The starting design is a nanobody that lies across the helices of an SRPBCC family protein from Pseudonocardiaceae, with its long CDR3 loop reaching in toward the target's strands. All structures and binding outcomes described here are computed predictions, not laboratory measurements.

Target: MADGEPLVEVSAVVTTSPEAVWARVLQVLRGAGTGYVTLEVDEVRRAAAIQGGWWYRGEWRVDAVGDGARLTHRVRNVARRGRWAVPLANRLFIGYRQRVEREFAAFVADLPG

Starting binder: QLQLVESGGGLVQAGGSLRLSCTASGRVYLMGWFRQGPGKEREFVASIDWDGGLIYYADSVKGRFTISRDNAKNTLYLQMNSLKSEDTAVYYCAKIYPSLLPFSKPTPDSVDVWGKGTRVTVSS

Modelled complex:
Amino acid sequence: MADGEPLVEVSAVVTTSPEAVWARVLQVLRGAGTGYVTLEVDEVRRAAAIQGGWWYRGEWRVDAVGDGARLTHRVRNVARRGRWAVPLANRLFIGYRQRVEREFAAFVADLPG
Amino acid sequence: QLQLVESGGGLVQAGGSLRLSCTASGRVYLMGWFRQGPGKEREFVASIDWDGGLIYYADSVKGRFTISRDNAKNTLYLQMNSLKSEDTAVYYCAKIYPSLLPFSKPTPDSVDVWGKGTRVTVSS
Repeated sequence: MADGEPLVEVSAVVTTSPEAVWARVLQVLRGAGTGYVTLEVDEVRRAAAIQGGWWYRGEWRVDAVGDGARLTHRVRNVARRGRWAVPLANRLFIGYRQRVEREFAAFVADLPG
Repeated sequence: QLQLVESGGGLVQAGGSLRLSCTASGRVYLMGWFRQGPGKEREFVASIDWDGGLIYYADSVKGRFTISRDNAKNTLYLQMNSLKSEDTAVYYCAKIYPSLLPFSKPTPDSVDVWGKGTRVTVSS
């Protein structure tokens, strides 16, 4: 069952230029540790995704807003097998949504500016 | 330019305790400690965000090390208890780019600014 709604969606509008935000996003994603299957990058749309081996798909998008940018991050469940277990595992990881929200806020706060 | 200066390293007996400090020249949202043992690459030890809401530890130090900070002094601490010989390393304070990846611990590639390092030697 494909689900278009993300498990978590966070967004912020910042005064940092779209180019600078995008560069930081790529720096962090390319510096990520092991365990990821695929990093997808669309330089034209300034969109990126990390696809894990089971259920995780993380998406990032940078849109221009005036001289600044809108950064959006979405986390999706894309599991084809064991899809029912992801909601159970997420309950066992209490505060997962809250952790994503706090880490996003930290990323935004650290942008050059 | 942001600067990070560590202190508190030294020689300590196995089982002992040591507290490291790191003073930053400005505000840093996500700070942490890395270490480099003899013949090894730098590895993540612990990190803490501004208000202590996000604290992470490497598995090898959980329960033995405690990270904390004093934002009024721009100072980061690492309390190291129950020290083992494998804790021998140069310990580096770091300003860390906040993670966008919930399954990854910070790596050296996640670091914006490194401190000079302070040496910890654990003898048996």

Numbering is sequential along each chain and follows no antibody scheme. In the binder's CDR3, L100 and L101 sit among the target's V28, A32, I50, W60 and F107. Salt bridges flank this hydrophobic patch: binder D49 and D51, in CDR2, pair with target R102, and binder K95 with target D110. Each trial is compared with the parent sequence, the best design up to that point.

Trial 1 is L to H at position 54, in CDR2, with Y to N at position 97, in CDR3 — predicted call: far worse. In the parent sequence, binder L54 rests on target R99, R102 and E103, and binder Y97 on target R24 and Q27. The variant cannot be placed reliably. Both mutations trade nonpolar surface for polar groups, which may explain the loss, but their effects cannot be separated.

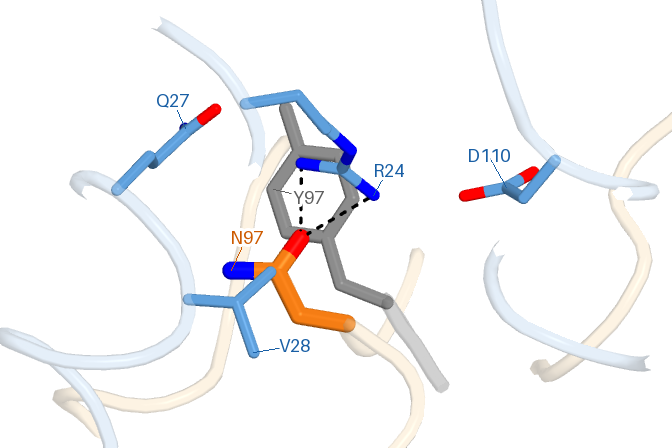
Y to N at position 97, with the old side chain gray, the new one orange, and target R24, Q27, V28 and D110 blue. Each close-up shows one of several predicted models, with close polar atoms joined by dashes; the description keeps to bonds found in a majority of the models.

Trial 2 is F to M at position 103 with S to F at position 104, both in CDR3: a better binder, by prediction. Binder residue 103 only grazes target Y96 in either form. Binder S104 hardly reaches target A32, whereas the new ring lies against target V37, and binder Y29 gains a hydrogen bond to target E103. Added hydrophobic contact is a plausible cause, though neither mutation is tested alone. Both enter the parent sequence.

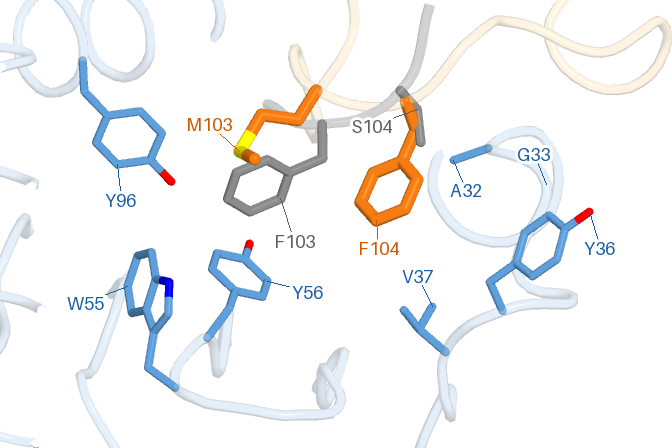
F to M at position 103 and S to F at position 104, with target A32, V37 and Y96.

In trial 3, the variant with L to F at position 100 and D to E at position 112, near the end of CDR3, is predicted to bind about equally. The pose shifts. Binder L100 touches target V25, V28, L29, W60 and F107; the phenylalanine keeps the last two, adds target H73 and E103, and forms backbone hydrogen bonds to target Y56 and E103. Binder E112 gains a salt bridge to target R24, while binder Y97 loses contact with that arginine. Gains and losses appear to cancel, and the parent sequence stands.

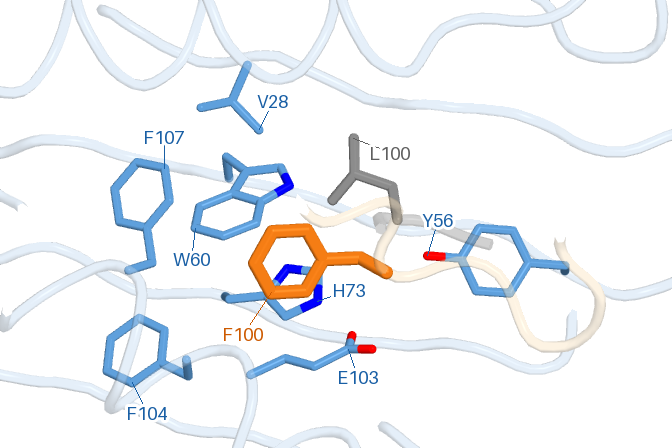
L to F at position 100, with the old binder laid onto the new pose beside target W60, H73 and F107.

Trial 4 is D to T at position 49 with P to S at position 98 — predicted call: no real difference. Threonine removes a binder charge lying near the like-charged target E103 but finds no lasting partner. Serine keeps the proline's contact with target F107 and exchanges those with target A106 and D110 for a hydrogen bond to the backbone of target E103. Neither mutation is kept.

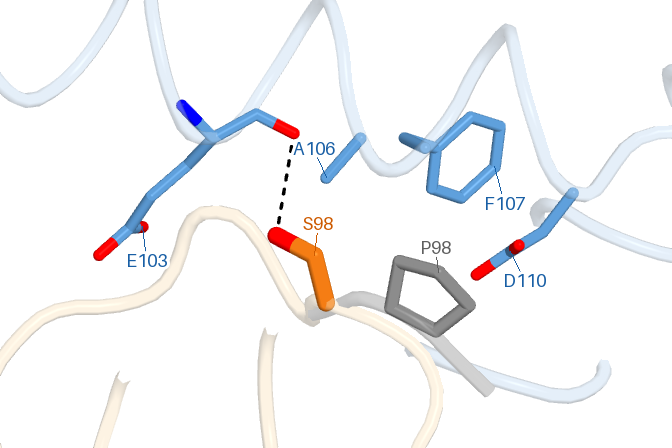
P to S at position 98, with target E103, A106, F107 and D110.

Trial 5 is L to F at position 100 alone: a worse binder, as modelled. The ring again shifts the pose, reaching target H73 and F104 and leaving target V25 and L29. Binder Y29 loses its hydrogen bond to target E103, and binder Y97 its contact with target R24. A larger side chain can be well surrounded and still, it seems, cost more elsewhere than it gains locally. Leucine stays.

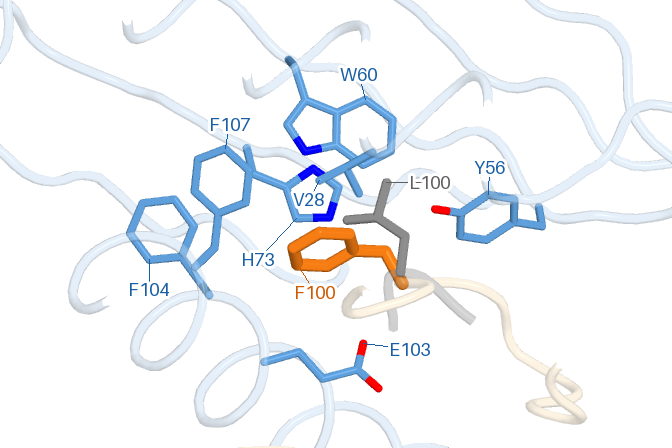
L to F at position 100, with the old binder laid onto the new pose near target V28, W60, H73 and F104.

In trial 6, the variant with only D to E at position 112 is expected to bind worse. The longer acid remains near target D110, a like charge, without the salt bridge to target R24 seen in trial 3. Binder Y29 also loses its hold on target E103. In this pose the extra length apparently offers nothing to offset the repulsion, and the mutation is dropped.

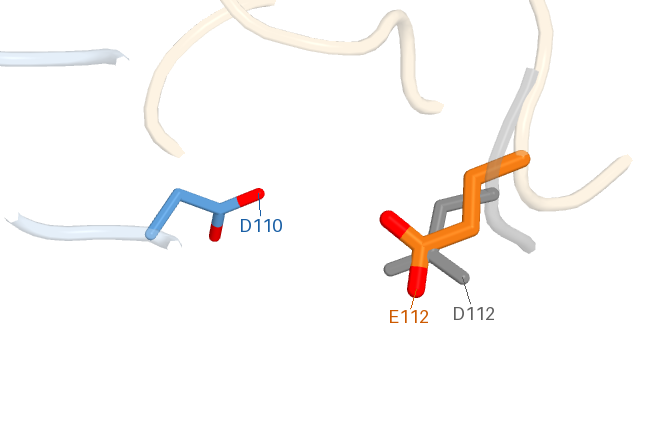
D to E at position 112, with target D110.

Trial 7 is L to F at position 100 with S to Y at position 110, also in CDR3 — predicted call: worse. The tyrosine retains the serine's hydrogen bond to the backbone of target G31, adds one to target A32, and lies against both. The phenylalanine sits much as in trial 5, again with a shifted pose and no bond from binder Y29 to target E103. The tyrosine's contacts do not appear to compensate, and the parent sequence is unchanged.

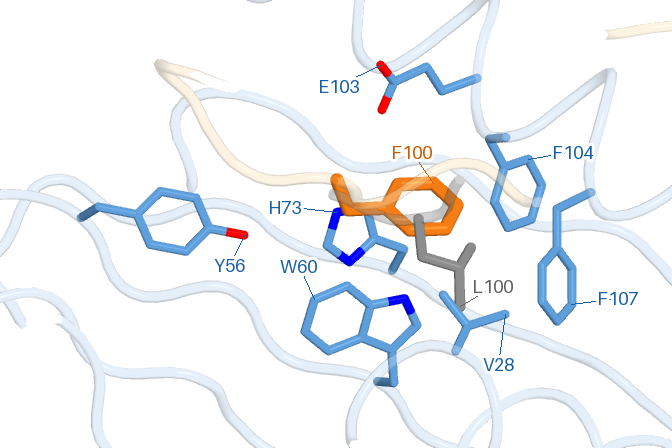
L to F at position 100, with target Y56, W60, H73 and F107.

Trial 8 is S to Y at position 110 with D to E at position 112: a far worse binder, by prediction. In the parent sequence, binder S110 bonds to the backbone of target G31 and binder D112 lies near target D110. No dependable pose emerges for the variant, so contacts cannot explain the size of the loss. Both mutations are discarded.

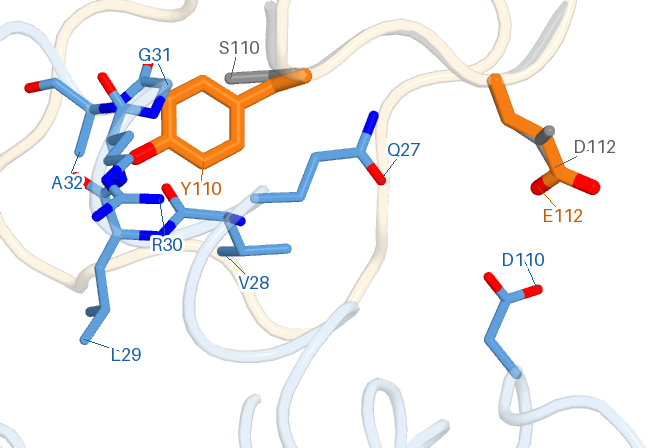
S to Y at position 110 and D to E at position 112, laid onto the earlier design's pose beside target G31, A32 and D110.

In trial 9, the variant with I to R at position 96 and L to F at position 100 is predicted to bind far better. Binder I96, early in CDR3, has no stable partner, but arginine forms a salt bridge with target E103. The pose shifts, and binder F100 settles against target W60, H73, E103 and F104, its backbone bonded to target Y56 and Y96. In CDR1, binder Y29 moves onto target A109 and D110, and binder L30 meets target A106.

Since the phenylalanine alone is unfavorable in trial 5, the arginine makes the difference here, perhaps by securing the pose that the ring requires. Whether it would help alone is untested. Both mutations join the parent sequence.

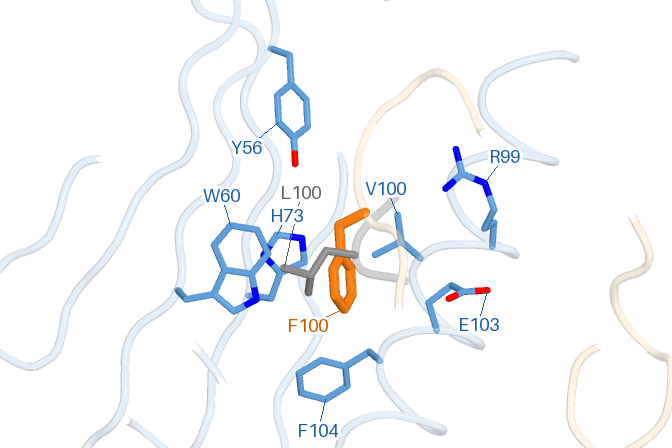
L to F at position 100, with the old binder laid onto the new pose among target W60, H73, E103 and F104.

Trial 10 is L to I at position 30 with F to L at position 100 — predicted call: far worse. The mutations alter the binder residue resting on target A106 and remove the ring from among target W60, H73 and F104. The variant has no trustworthy pose. The new arrangement may depend on the ring, but the differently branched isoleucine could also be responsible. Neither is retained.

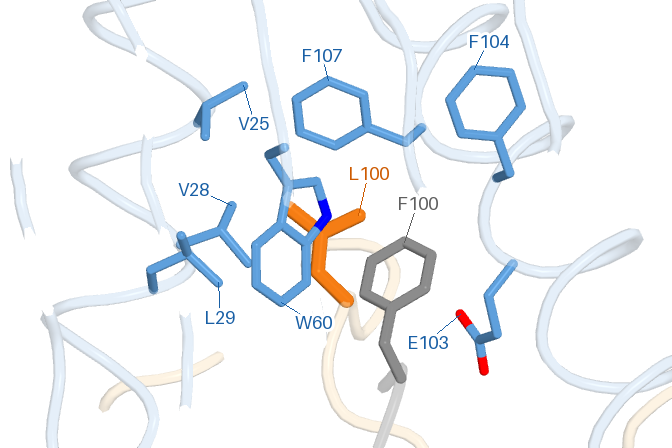
F to L at position 100, with target V28, W60, F104 and F107.

Trial 11 is P to F at position 102: a far worse binder, as computed. This CDR3 proline lies against target W55 and Y56, with a backbone hydrogen bond to target R99. Phenylalanine instead contacts target Y96, R99 and V100, and binder W50 loses target R102 and A106. Proline restricts the backbone, so its replacement may disturb a loop shape on which other contacts rely. Proline stays.

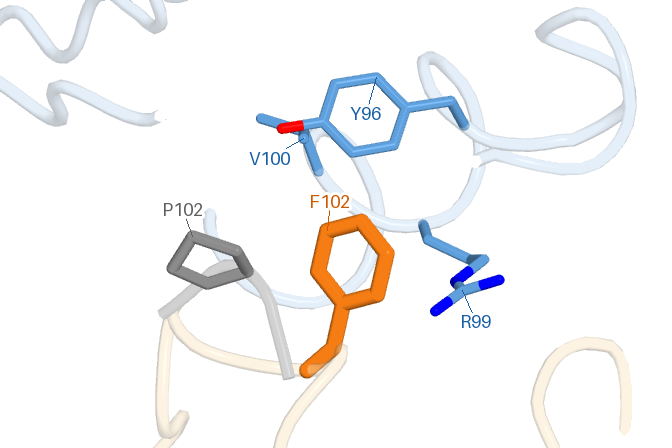
P to F at position 102, with the old binder laid onto the new pose beside target Y96, R99 and V100.

In trial 12, the variant with D to E at position 112 is predicted to bind better. Either acid pairs with target R24 while lying near target D110, and the only new contact is between binder L54 and target Q98. The contrast with trial 6 suggests that glutamate helps when the pose puts target R24 within reach, perhaps through better salt-bridge geometry. The mutation enters the parent sequence.

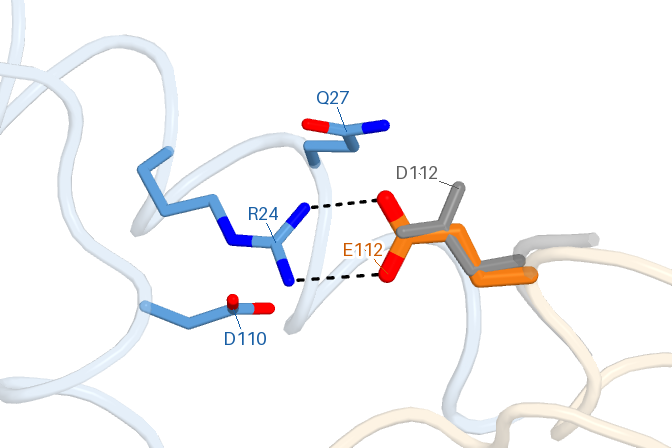
D to E at position 112, with target R24, Q27 and D110.

Trial 13 is E to L at position 112 — predicted call: far worse. Leucine gives up the salt bridge with target R24 and only brushes target Q27. It also removes the like charge beside target D110, so the attraction to the arginine appears to outweigh that repulsion. Glutamate is kept.

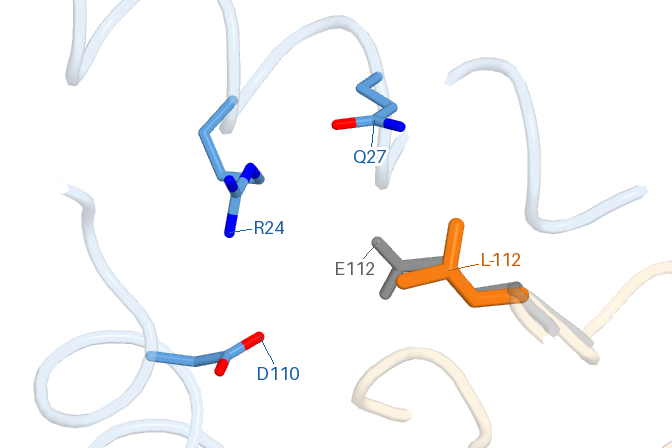
E to L at position 112, with target R24, Q27 and D110.

Trial 14 is W to L at position 50, in CDR2, with E to D at position 112: a far worse binder, by prediction. The broad tryptophan ring covers target R102 and A106, whereas leucine makes no persistent contact. The aspartate still pairs with target R24. Undoing trial 12 presumably accounts for some of the loss and removing the ring for more, though position 50 is not tested alone. The parent sequence stands.

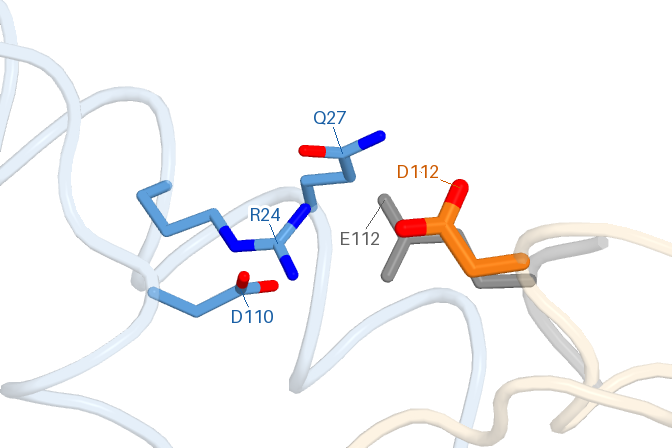
E to D at position 112, with target R24, Q27 and D110.

In trial 15, the variant with M to Q at position 103 is expected to bind about equally. Both side chains merely skim target R99, and binder L54 loses its contact with target Q98 at no evident cost. So peripheral a position seems indifferent to the added polarity. Methionine remains.

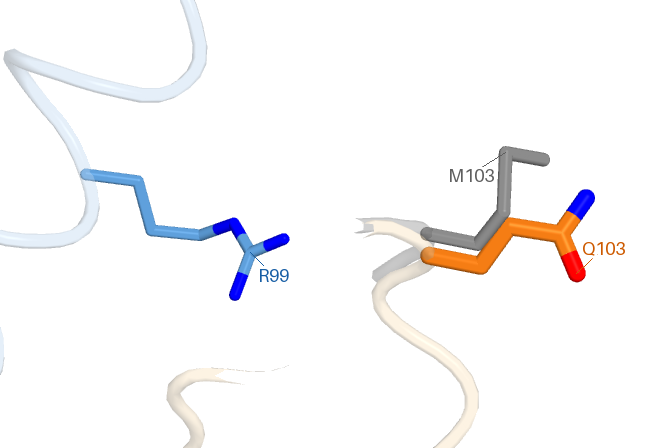
M to Q at position 103, with target R99.

Trial 16 is W to R at position 50 with E to D at position 112 — predicted call: far worse. Arginine keeps neither of the tryptophan's contacts, and its charge may be unwelcome near target R102. This time the aspartate also lacks the salt bridge to target R24 while remaining close to target D110. Either loss could contribute, and neither mutation is carried forward.

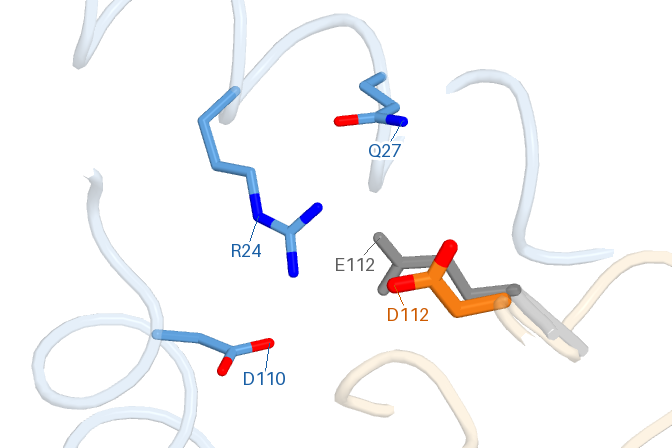
E to D at position 112, beside target R24, Q27 and D110.

Trial 17 is L to F at position 101: essentially no change in predicted binding. The ring preserves the leucine's contact with target Y56 and the backbone hydrogen bond to target R99, and also reaches target I50. Binder S99 meanwhile loses its side-chain bond to target R99. There appears to be room for the ring but no net reward, so leucine stays.

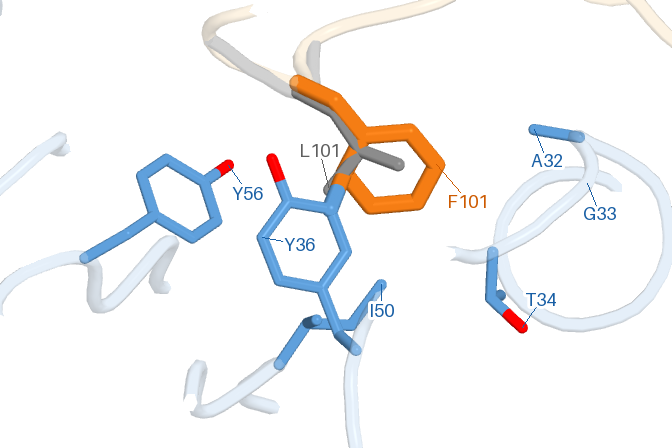
L to F at position 101, with target Y36, I50 and Y56.

In trial 18, the variant with S to E at position 99 is predicted to bind about equally. The serine's side-chain hydrogen bond to target R99 disappears, and glutamate forms no salt bridge in its place. The backbone bonds to target R99 and E103 persist, suggesting that this CDR3 position works mainly through its main chain. The mutation is not kept.

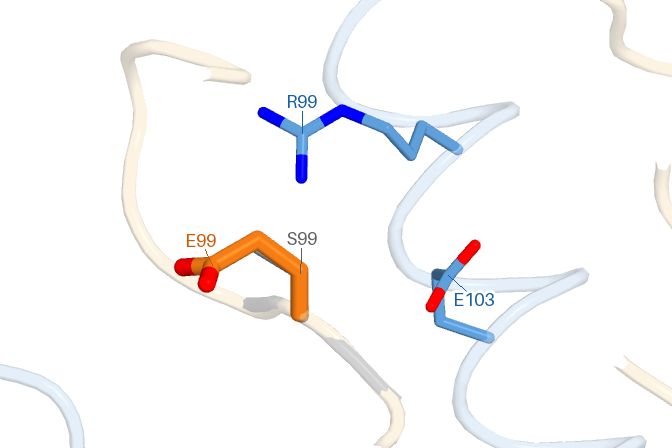
S to E at position 99, with target R99 and E103.

The best design is the one from trial 12, predicted to bind far better than the start and with a confidently modelled interface. It carries I to R at position 96, L to F at position 100, F to M at position 103, S to F at position 104 and D to E at position 112.

Final binder: QLQLVESGGGLVQAGGSLRLSCTASGRVYLMGWFRQGPGKEREFVASIDWDGGLIYYADSVKGRFTISRDNAKNTLYLQMNSLKSEDTAVYYCAKRYPSFLPMFKPTPDSVEVWGKGTRVTVSS

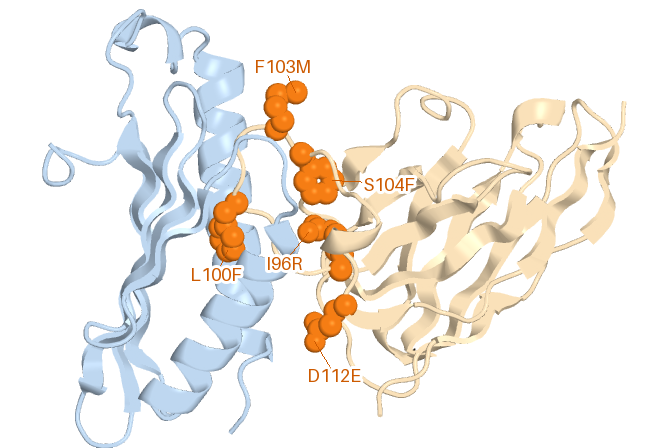
The final complex, with the target pale blue, the binder pale orange and the side chains that differ from the start as orange spheres.

Against this target, the predictions favor an aromatic anchor supported by complementary charges. Binder F100 lies among target W60, H73 and F104, but brings a gain only in the company of binder R96, which pairs with target E103. Around them, binder D49 and D51 meet target R102, binder K95 meets target D110, and an acid at binder position 112, preferably glutamate in this pose, meets target R24.

The predictions also favor keeping the binder's proline at 102 and, on the evidence of paired mutations, its tryptophan at 50, leucines at 30 and 54, and tyrosine at 97. Methionine at 103 and phenylalanine at 104 are favored as a pair, although glutamine serves about as well at 103, as do glutamate at 99 and phenylalanine at 101. The changes to avoid are a hydrophobic residue in place of the acid at 112, a bulky ring in place of the proline, probably the loss of the ring at 50, and a larger side chain at 100 without a salt bridge to support it.